Nanobody substitutions against the Pseudooceanicola Rap1a immunity protein domain-containing protein

Target sequence: MCLRYGICGALLTAALALPASAGSRVYAGDEAAALRCAAEFSYSAHVLSRQGLMSDHHRQVATKTTYYLLEHHVSGSFEDKLGAYEGVLAGMPLDDPDRVRASVLRMAECEKRFLQQRP

Starting nanobody (numbered sequentially along the chain): QVQLQESGGGLVQAGGSLRLSCAASGSIPSDGITGWYRQAPGKQRELLASIASGGGTIYADSVKDRFTISRDNAKNTVYLQINSLKPEDTAVYYCNSLARGRGFSTAEYWGQGTQVTVSS

This is the structural model for those sequences.
Amino acid sequence: MCLRYGICGALLTAALALPASAGSRVYAGDEAAALRCAAEFSYSAHVLSRQGLMSDHHRQVATKTTYYLLEHHVSGSFEDKLGAYEGVLAGMPLDDPDRVRASVLRMAECEKRFLQQRP
Amino acid sequence: QVQLQESGGGLVQAGGSLRLSCAASGSIPSDGITGWYRQAPGKQRELLASIASGGGTIYADSVKDRFTISRDNAKNTVYLQINSLKPEDTAVYYCNSLARGRGFSTAEYWGQGTQVTVSS
């Protein structure tokens, strides 16, 4: 499941664990939003970079942003976070060009909500 | 602000071709993405093709064999060549620009649209 997007695998390859039943925790509120955004940055880095729609710089920053959100905005064990994050990714279509293009706007929304990068 | 102006629409017989143009009046940042959409009466707007400033492209499966998106950076213009036109291609065609700066801040701009009408 994680390897579907490749990017999730890069984030998690150090563990190399087979998540037969990795984390089943259900998140709500701001933590669910952070999980959706962490997945969005990972999804966007994968699908946009493969199509030449994202620079290498933004791809690297998006990947780091996924990690940041999971560490600082989602509570629980690594296993719980992994399971919830992978569940969100599984719902993201790889073959819908409109959804792929819309990911640019979704990353902007996520940055505004969680990252506060500009005065 | 970026403003977008479409041109090149009109009435064309089935089997014909048109080249639509989307000219931008402002500077699009280096990580910008421009796309073409269409909307037929009573239908949702649908993405047809996108092109990034670096040249990467995507196409909707429904049109990838007949439509070609391209960019002329010197003219700050994105084109959509639409070939082998069918009556079901009749719609208002819109260009859209996603202008992204540093970080993930993104502005979205829409043109006013250009009508394409394909007669049988």
């Amino acid at each position: 499941m994680c390897l579907r997007y490749g990017i999730c695998g890069a984030l998690l390859t150090a563990a190399l664990a087979l998540p037969a039943s990795a984390g089943s925790r259900v998140y709500a509120g701001d933590e669910a939003a952070a999980l959706r955004c962490a997945a969005e940055f990972s999804y966007s880095a994968h699908v946009l970079s493969r199509q030449g729609l994202m620079s290498d710089h933004h791809r690297q920053v998006a990947t780091k942003t996924t990690y940041y959100l999971l560490e600082h905005h989602v509570s629980g064990s690594f296993e719980d976070k992994l399971g919830a994050y992978e569940g969100v990714l599984a719902g993201m279509p790889l073959d819908d060009p409109d959804r792929v293009r819309a990911s640019v706007l979704r990353m902007a929304e996520c940055e505004k909500r969680f990252l506060q990068q500009r005065p | 602000q970026v403003q977008l102006q479409e041109s090149g629409g009109g009435l064309v017989q089935a089997g014909g071709s048109l080249r639509l143009s989307c000219a931008a009046s402002g500077s699009i940042p280096s990580d910008g993405i421009t796309g073409w959409y269409r909307q037929a009466p009573g239908k949702q707007r649908e993405l047809l093709a996108s092109i990034a400033s670096g040249g990467g492209t995507i196409y909707a499966d429904s049109v990838k064999d007949r439509f070609t998106i391209s960019r002329d950076n010197a003219k700050n213009t994105v084109y959509l060549q639409i070939n082998s036109l069918k009556p079901e291609d009749t719609a208002v065609y819109y260009c859209n620009s996603l202008a992204r700066g540093r970080g993930f801040s993104t502005a979205e701009y829409w043109g006013q649209g250009t009508q394409v009408t394909v007669s049988s």

Every structure and outcome described here is a computed prediction, and none rests on a binding measurement.

Mutant 1 combines A52H in CDR2 with T106I in CDR3. In the starting nanobody, which is the first template, Ala52 rests against the target's Leu53, and Thr106 against its Val104 and Leu105. The pair is predicted to impair binding severely. No reliable complex emerges, so contacts cannot explain the drop or assign it to either substitution.

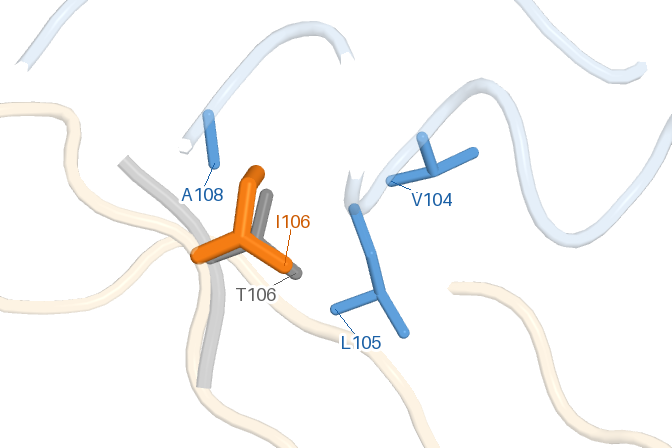
T106I overlaid on the template's pose near target Val104, Leu105 and Ala108, with the old side chain gray, the new one orange and target residues blue. Dashes in these pictures mark polar contacts in a single prediction; the description keeps to bonds found in a majority of the models.

Mutant 2 carries G101Y and S105P, both in CDR3. Gly101 has no consistent contact with the target, while the backbone of Ser105 hydrogen-bonds to the target's Glu111. Computed binding goes down sharply, and the nanobody cannot be placed with confidence. Losing a glycine and gaining a proline both restrict the backbone, so either could distort the loop.

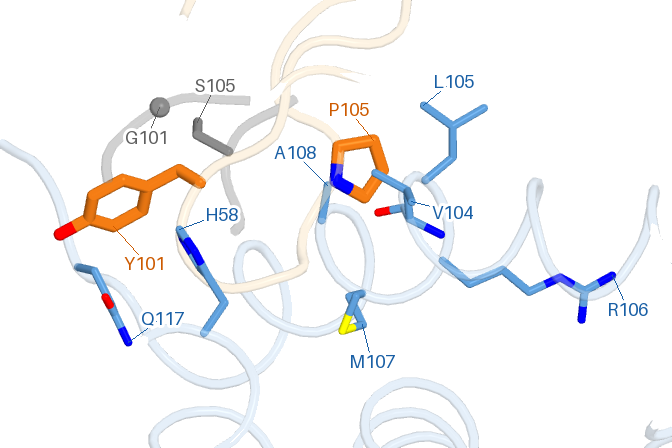
S105P and G101Y overlaid on the template's pose, with target His58, Val104, Met107 and Ala108 among the residues drawn.

Mutant 3 makes the CDR3 substitutions R100F and G103S. Arg100 lies against the target's Val104, and the Gly103 backbone hydrogen-bonds to its His58. This is a better predicted binder and becomes the template. Phe100 packs on both Val104 and His58, while Ser103 keeps the backbone bond and adds a hydrogen bond to the target's Glu111. Elsewhere, binder Asp31 gains a bond to target Ser55, the Arg102 backbone bonds to target His57, and Phe104 reaches target Met54. The binder's Ile33, Tyr37 and Leu47 lose contact with target Arg101. An aromatic ring on a largely nonpolar patch and a hydroxyl beside a carboxylate are both plausible gains, though their shares cannot be separated.

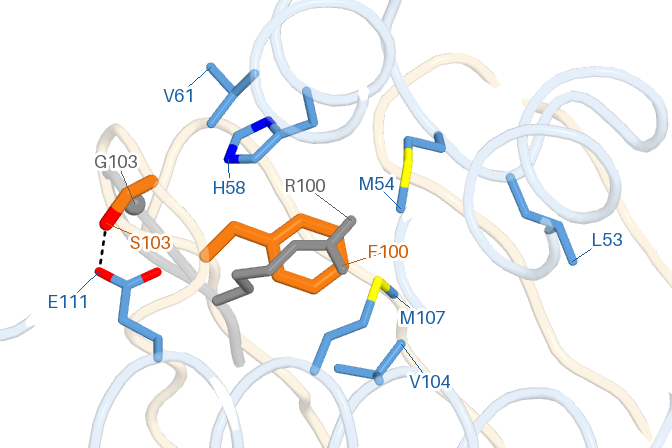
R100F and G103S with target residues including His58, Val104 and Glu111.

Mutant 4 is D31G in CDR1. Asp31 hydrogen-bonds to the target's Ser55 and His58 and also lies against that histidine. The substitution is predicted to impair binding greatly, leaving no dependable pose. Glycine has no side chain to accept hydrogen bonds, which suggests that the carboxylate helps anchor CDR1.

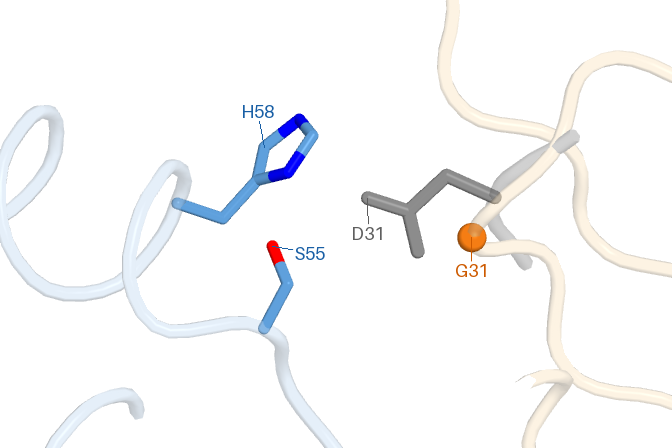
D31G overlaid on the template's pose beside target Ser55 and His58.

Mutant 5 is R102G in CDR3, where Arg102 bonds to the target's His57 through its backbone. Computed binding falls steeply. Gly102 only grazes target His58, the His57 bond is gone, and neighboring Gly101 loses its backbone bond to His58. Since these are main-chain contacts, the likely cause is that a second consecutive glycine leaves the loop too flexible to hold them.

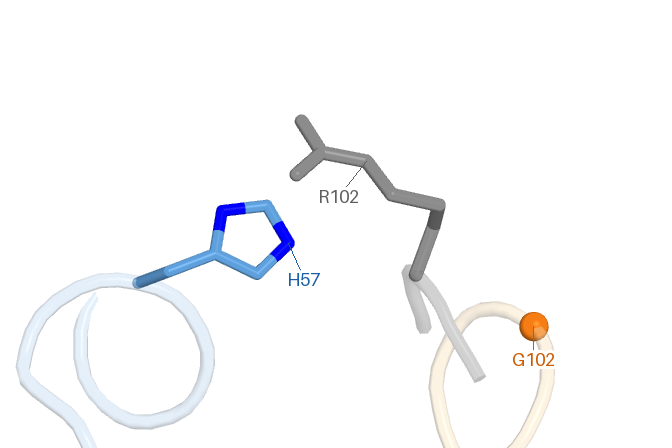
R102G next to target His57.

Mutant 6 pairs G56I in CDR2 with G101L in CDR3. Gly56 brushes the target's Gln51, Gly52 and Leu53, and the Gly101 backbone bonds to its His58. The result is a much poorer predicted binder with no trustworthy pose. Either glycine may need its small size or backbone freedom, but this pair cannot show which.

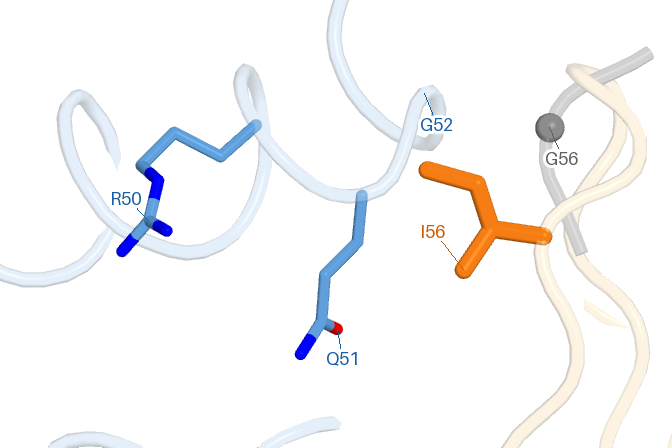
G56I near target Arg50, Gln51 and Gly52.

Mutant 7 has I33Y in CDR1 and G56L in CDR2. Ile33 sits against the target's Leu53 and Val100, and Gly56 lightly touches its Gln51 to Leu53 stretch. Computed binding drops a long way, and the placement of the nanobody is uncertain. Both substitutions add bulk close to the target, so crowding at either site is possible.

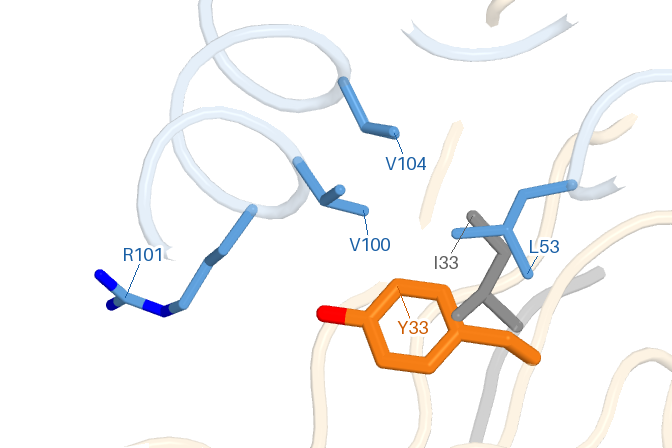
I33Y with target Leu53, Val100, Arg101 and Val104.

Mutant 8, D31Y, puts an aromatic ring in place of the CDR1 aspartate that bonds to the target's Ser55 and His58. It is predicted to impair binding strongly. Tyr31 packs on target Met54 and Ser55 but makes neither hydrogen bond, and framework Trp110 loses contact with target Arg101. Together with D31G, this suggests that the site needs the aspartate's polar bonds and that packing does not replace them.

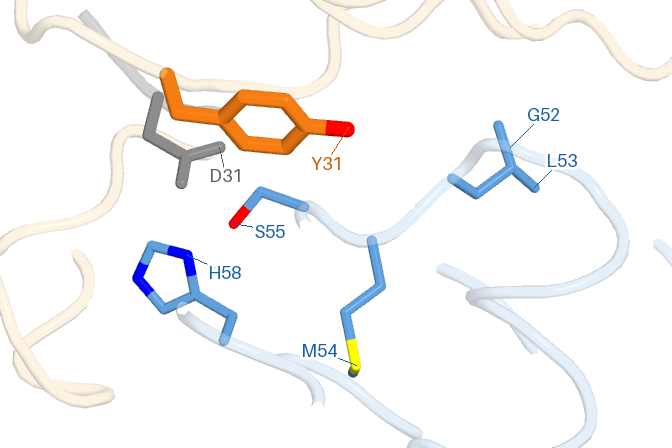
D31Y beside target Gly52, Leu53, Met54, Ser55 and His58.

Mutant 9 combines I33N in CDR1 with G101R in CDR3. Ile33 contacts the target's Leu53 and Val100, and Gly101 makes its backbone bond to target His58. This mutant is a far poorer predicted binder, and no convincing complex forms. Asparagine may be too polar for its aliphatic neighbors, or position 101 may not accept a side chain.

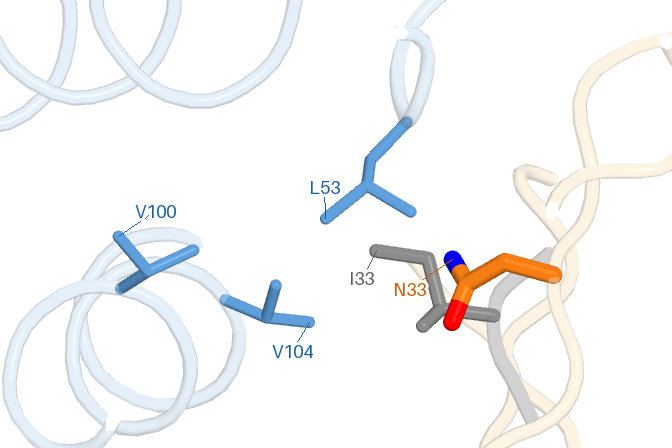
I33N with target Leu53, Val100 and Val104.

Mutant 10 carries G56L in CDR2 and F100W in CDR3. Gly56 skims the target's Gln51 to Leu53, while Phe100 packs against its His58 and Val104. Computed binding goes down heavily, with no reliable pose to inspect. G56L is shared with mutant 7 and could account for the loss, so little can be concluded about tryptophan at position 100.

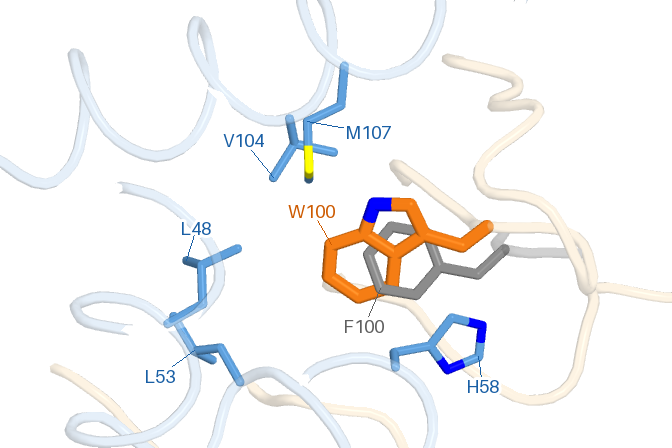
F100W among target Leu48, Leu53, His58, Val104 and Met107.

Mutant 11 introduces I58F in CDR2 and L98F in CDR3. Ile58 packs on the target's Gln51, Leu53 and Val100, and Leu98 on its Arg101, Val104 and Leu105. The pair is predicted to impair binding by a wide margin. Phe98 keeps the same partners, but Phe58 no longer reaches Val100. Binder Leu47 also parts from target Asp98, and Thr106 from target Val104. One or both rigid rings may keep the surfaces from settling together.

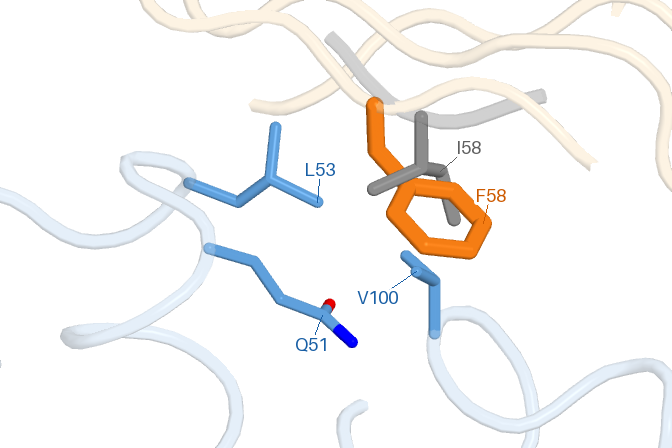
I58F against target Gln51, Leu53 and Val100.

Mutant 12 places leucine in CDR1 and CDR3 through I33L and F100L. Ile33 touches the target's Leu53 and Val100, and Phe100 its His58 and Val104. It is a poorer predicted binder. Leu100 retains both partners, whereas Leu33 makes only glancing contact with its own. Binder Thr106 shifts from target Val104 to Ala108, Ile58 loses target Gln51, and Trp110 loses target Arg101. The leucines seem to fit less snugly, though either could be responsible.

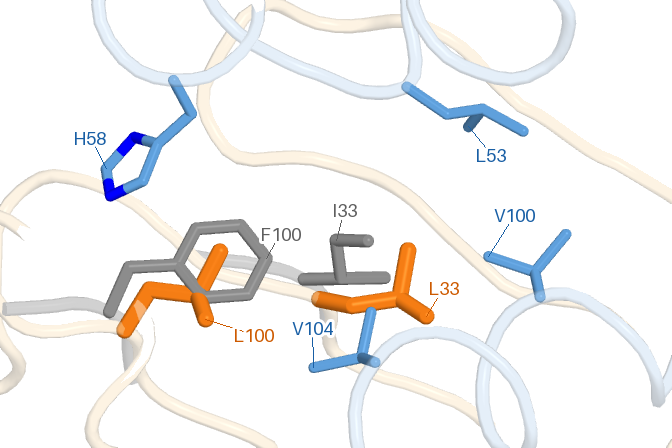
F100L and I33L with target Leu53, His58, Val100 and Val104.

Mutant 13 is A52H alone, at the CDR2 alanine that touches the target's Leu53. Computed binding goes up, and this mutant becomes the template. His52 keeps Leu53 and extends to target Met54 and Ser55, although framework Leu47 loses target Asp98. The imidazole probably helps by covering more of this partly polar target loop than a methyl group can. The same substitution was part of mutant 1, so that result evidently depended on its partner substitution or on the earlier template.

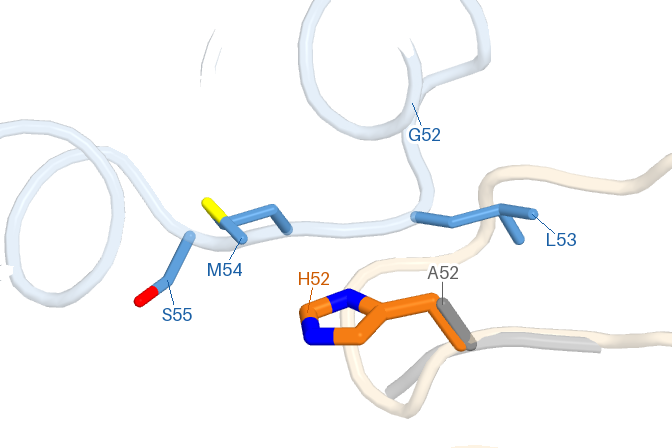
A52H along target Gly52, Leu53, Met54 and Ser55.

Mutant 14 is I33L alone in CDR1, where Ile33 now packs on the target's Leu53. Computed binding is essentially unchanged, and the template keeps isoleucine. Leu33 makes the same contact, while binder Ile58 loses target Gln51. Either aliphatic isomer seems to serve, which points to F100L as the likelier cause of the loss in mutant 12, although the templates differ.

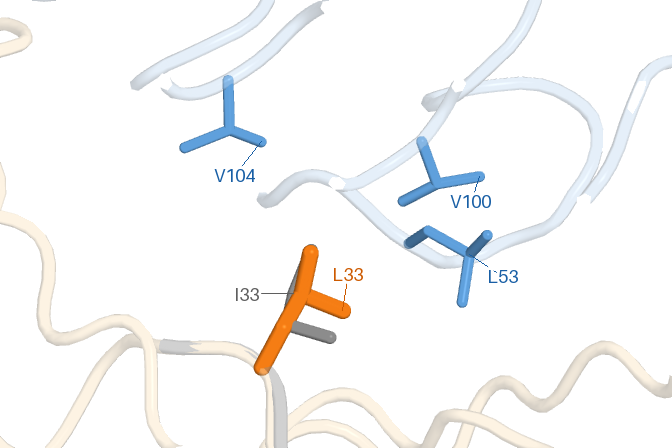
I33L near target Leu53, Val100 and Val104.

Mutant 15 is G56T, replacing the CDR2 glycine that grazes the target's Gln51, Gly52 and Leu53. Threonine is predicted to impair binding severely. Thr56 packs on target Gly52 and hydrogen-bonds to its backbone, but binder His52 loses target Met54 and Ile58 loses target Gln51. The new side chain appears to gain a local bond at the cost of shifting the rest of CDR2.

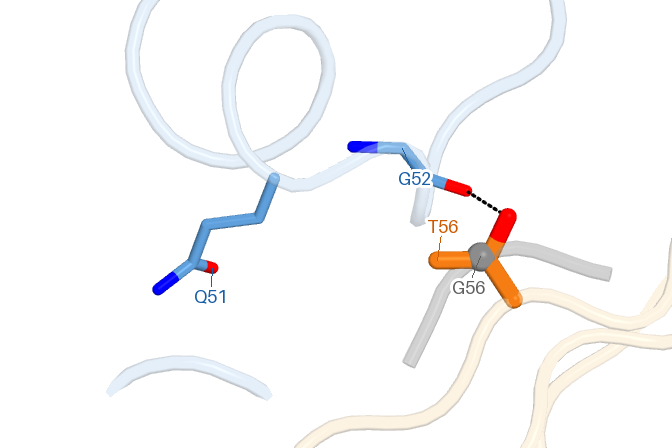
G56T beside target Gln51 and Gly52.

Mutant 16 combines I58M in CDR2 with F100R, which restores the starting CDR3 residue. Ile58 lies on the target's Gln51, Leu53 and Pro97, and Phe100 on its His58 and Val104. Computed binding goes down sharply. Met58 keeps its partners and adds target Val100, but Arg100 holds only His58. Binder Phe104 trades target Met54 for packing on Glu111, Glu108 loses target Leu105, and Leu47 regains target Asp98. Losing the ring at position 100 is the likelier cause, in line with mutants 3 and 12, but methionine is not tested alone.

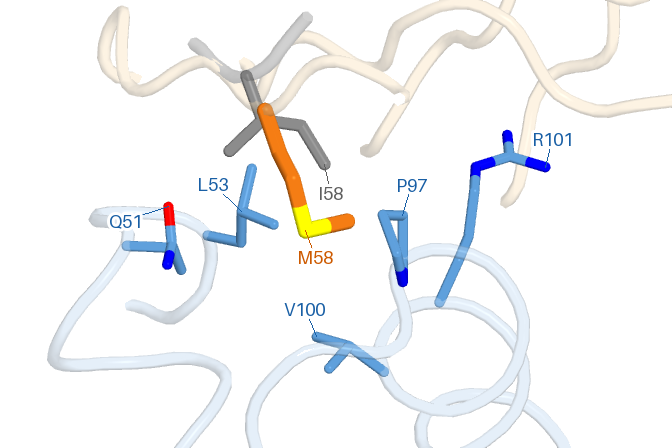
I58M with target Gln51, Leu53, Pro97, Val100 and Arg101.

Mutant 17, G56E, puts an acidic side chain on the CDR2 glycine that lightly contacts the target's Gln51 to Leu53. It is a much poorer predicted binder. Glu56 packs on target Gly52 and binder Ser105 gains a hydrogen bond to target Glu111, but Ile33 loses target Leu53 and His52 loses target Met54. Nonpolar, polar and charged replacements at position 56 have all come with large losses, suggesting that the loop needs glycine's compactness or backbone angles.

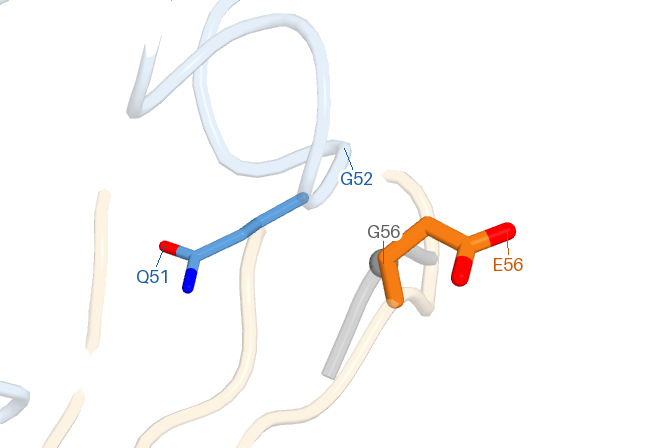
G56E beside target Gln51 and Gly52.

Mutant 18 makes the adjacent CDR3 substitutions S105N and T106I. The Ser105 backbone bonds to the target's Glu111, and Thr106 packs on its Val104. The pair is predicted to improve binding and is kept. Ile106 spans target Val104 and Ala108, while Asn105 only brushes target Glu111 and Gln116. The backbone bonds from binder positions 104 and 105 to Glu111 disappear, as does the contact of Glu108 with target Leu105. Binder Ile33 and Ile58 gain target Val100, and Leu47 gains target Asp98. Better nonpolar packing on the helix may outweigh the lost bonds, though neither substitution is isolated. With His52 and Ile106 together here, the loss in mutant 1 probably reflects their different surroundings.

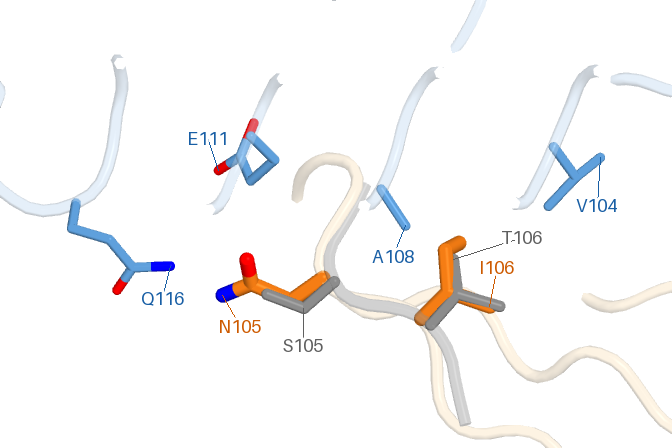
T106I and S105N with target Val104, Ala108, Glu111 and Gln116.

Mutant 18 is the best design overall and a far better predicted binder than the starting nanobody. It carries A52H, R100F, G103S, S105N and T106I, and its interface is modelled with confidence.

Final sequence: QVQLQESGGGLVQAGGSLRLSCAASGSIPSDGITGWYRQAPGKQRELLASIHSGGGTIYADSVKDRFTISRDNAKNTVYLQINSLKPEDTAVYYCNSLAFGRSFNIAEYWGQGTQVTVSS

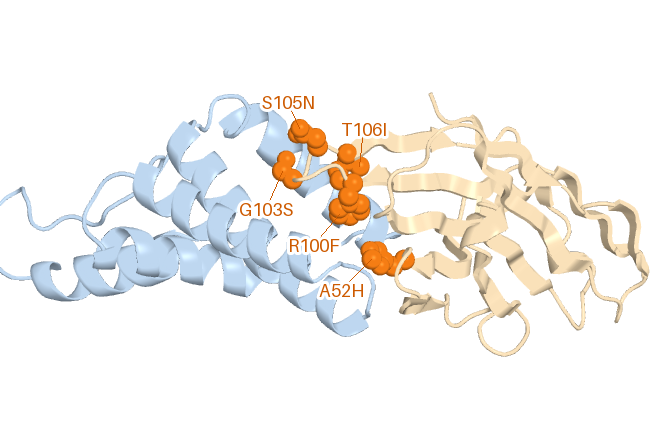
The whole final complex, with the target pale blue, the nanobody pale orange and the side chains that differ from the start as orange spheres.

The predictions favor a CDR3 that lays nonpolar side chains on the target's helices. Binder Phe100 covers target His58 and Val104, Leu98 meets Arg101 and Val104, and Ile106 meets Val104 and Ala108. Binder Phe104, which is never varied, nestles among target Phe41, Met54, His58, Val61, Ala62, Met107 and Glu111. Around the target's Leu53, the preference is for a medium aliphatic residue at binder position 33, histidine at 52 and isoleucine at 58.

The favored polar contacts center on the target's His58. Binder Asp31 bonds to it and to target Ser55, the backbone of binder residues 101 to 103 bonds to His57 and His58, and Ser103 also reaches target Glu111. Alongside these, binder Tyr37 and Leu47 meet target Asp98, while Trp110 packs on target Arg101 and Glu108 forms a salt bridge with it.

The predictions argue most directly against replacing the binder's Asp31, adding a side chain at Gly56 or putting glycine at 102. On weaker evidence from paired substitutions, they also favor keeping Gly101 and Phe100, and avoiding proline at 105, tyrosine or asparagine at 33, and phenylalanine at 58 and 98.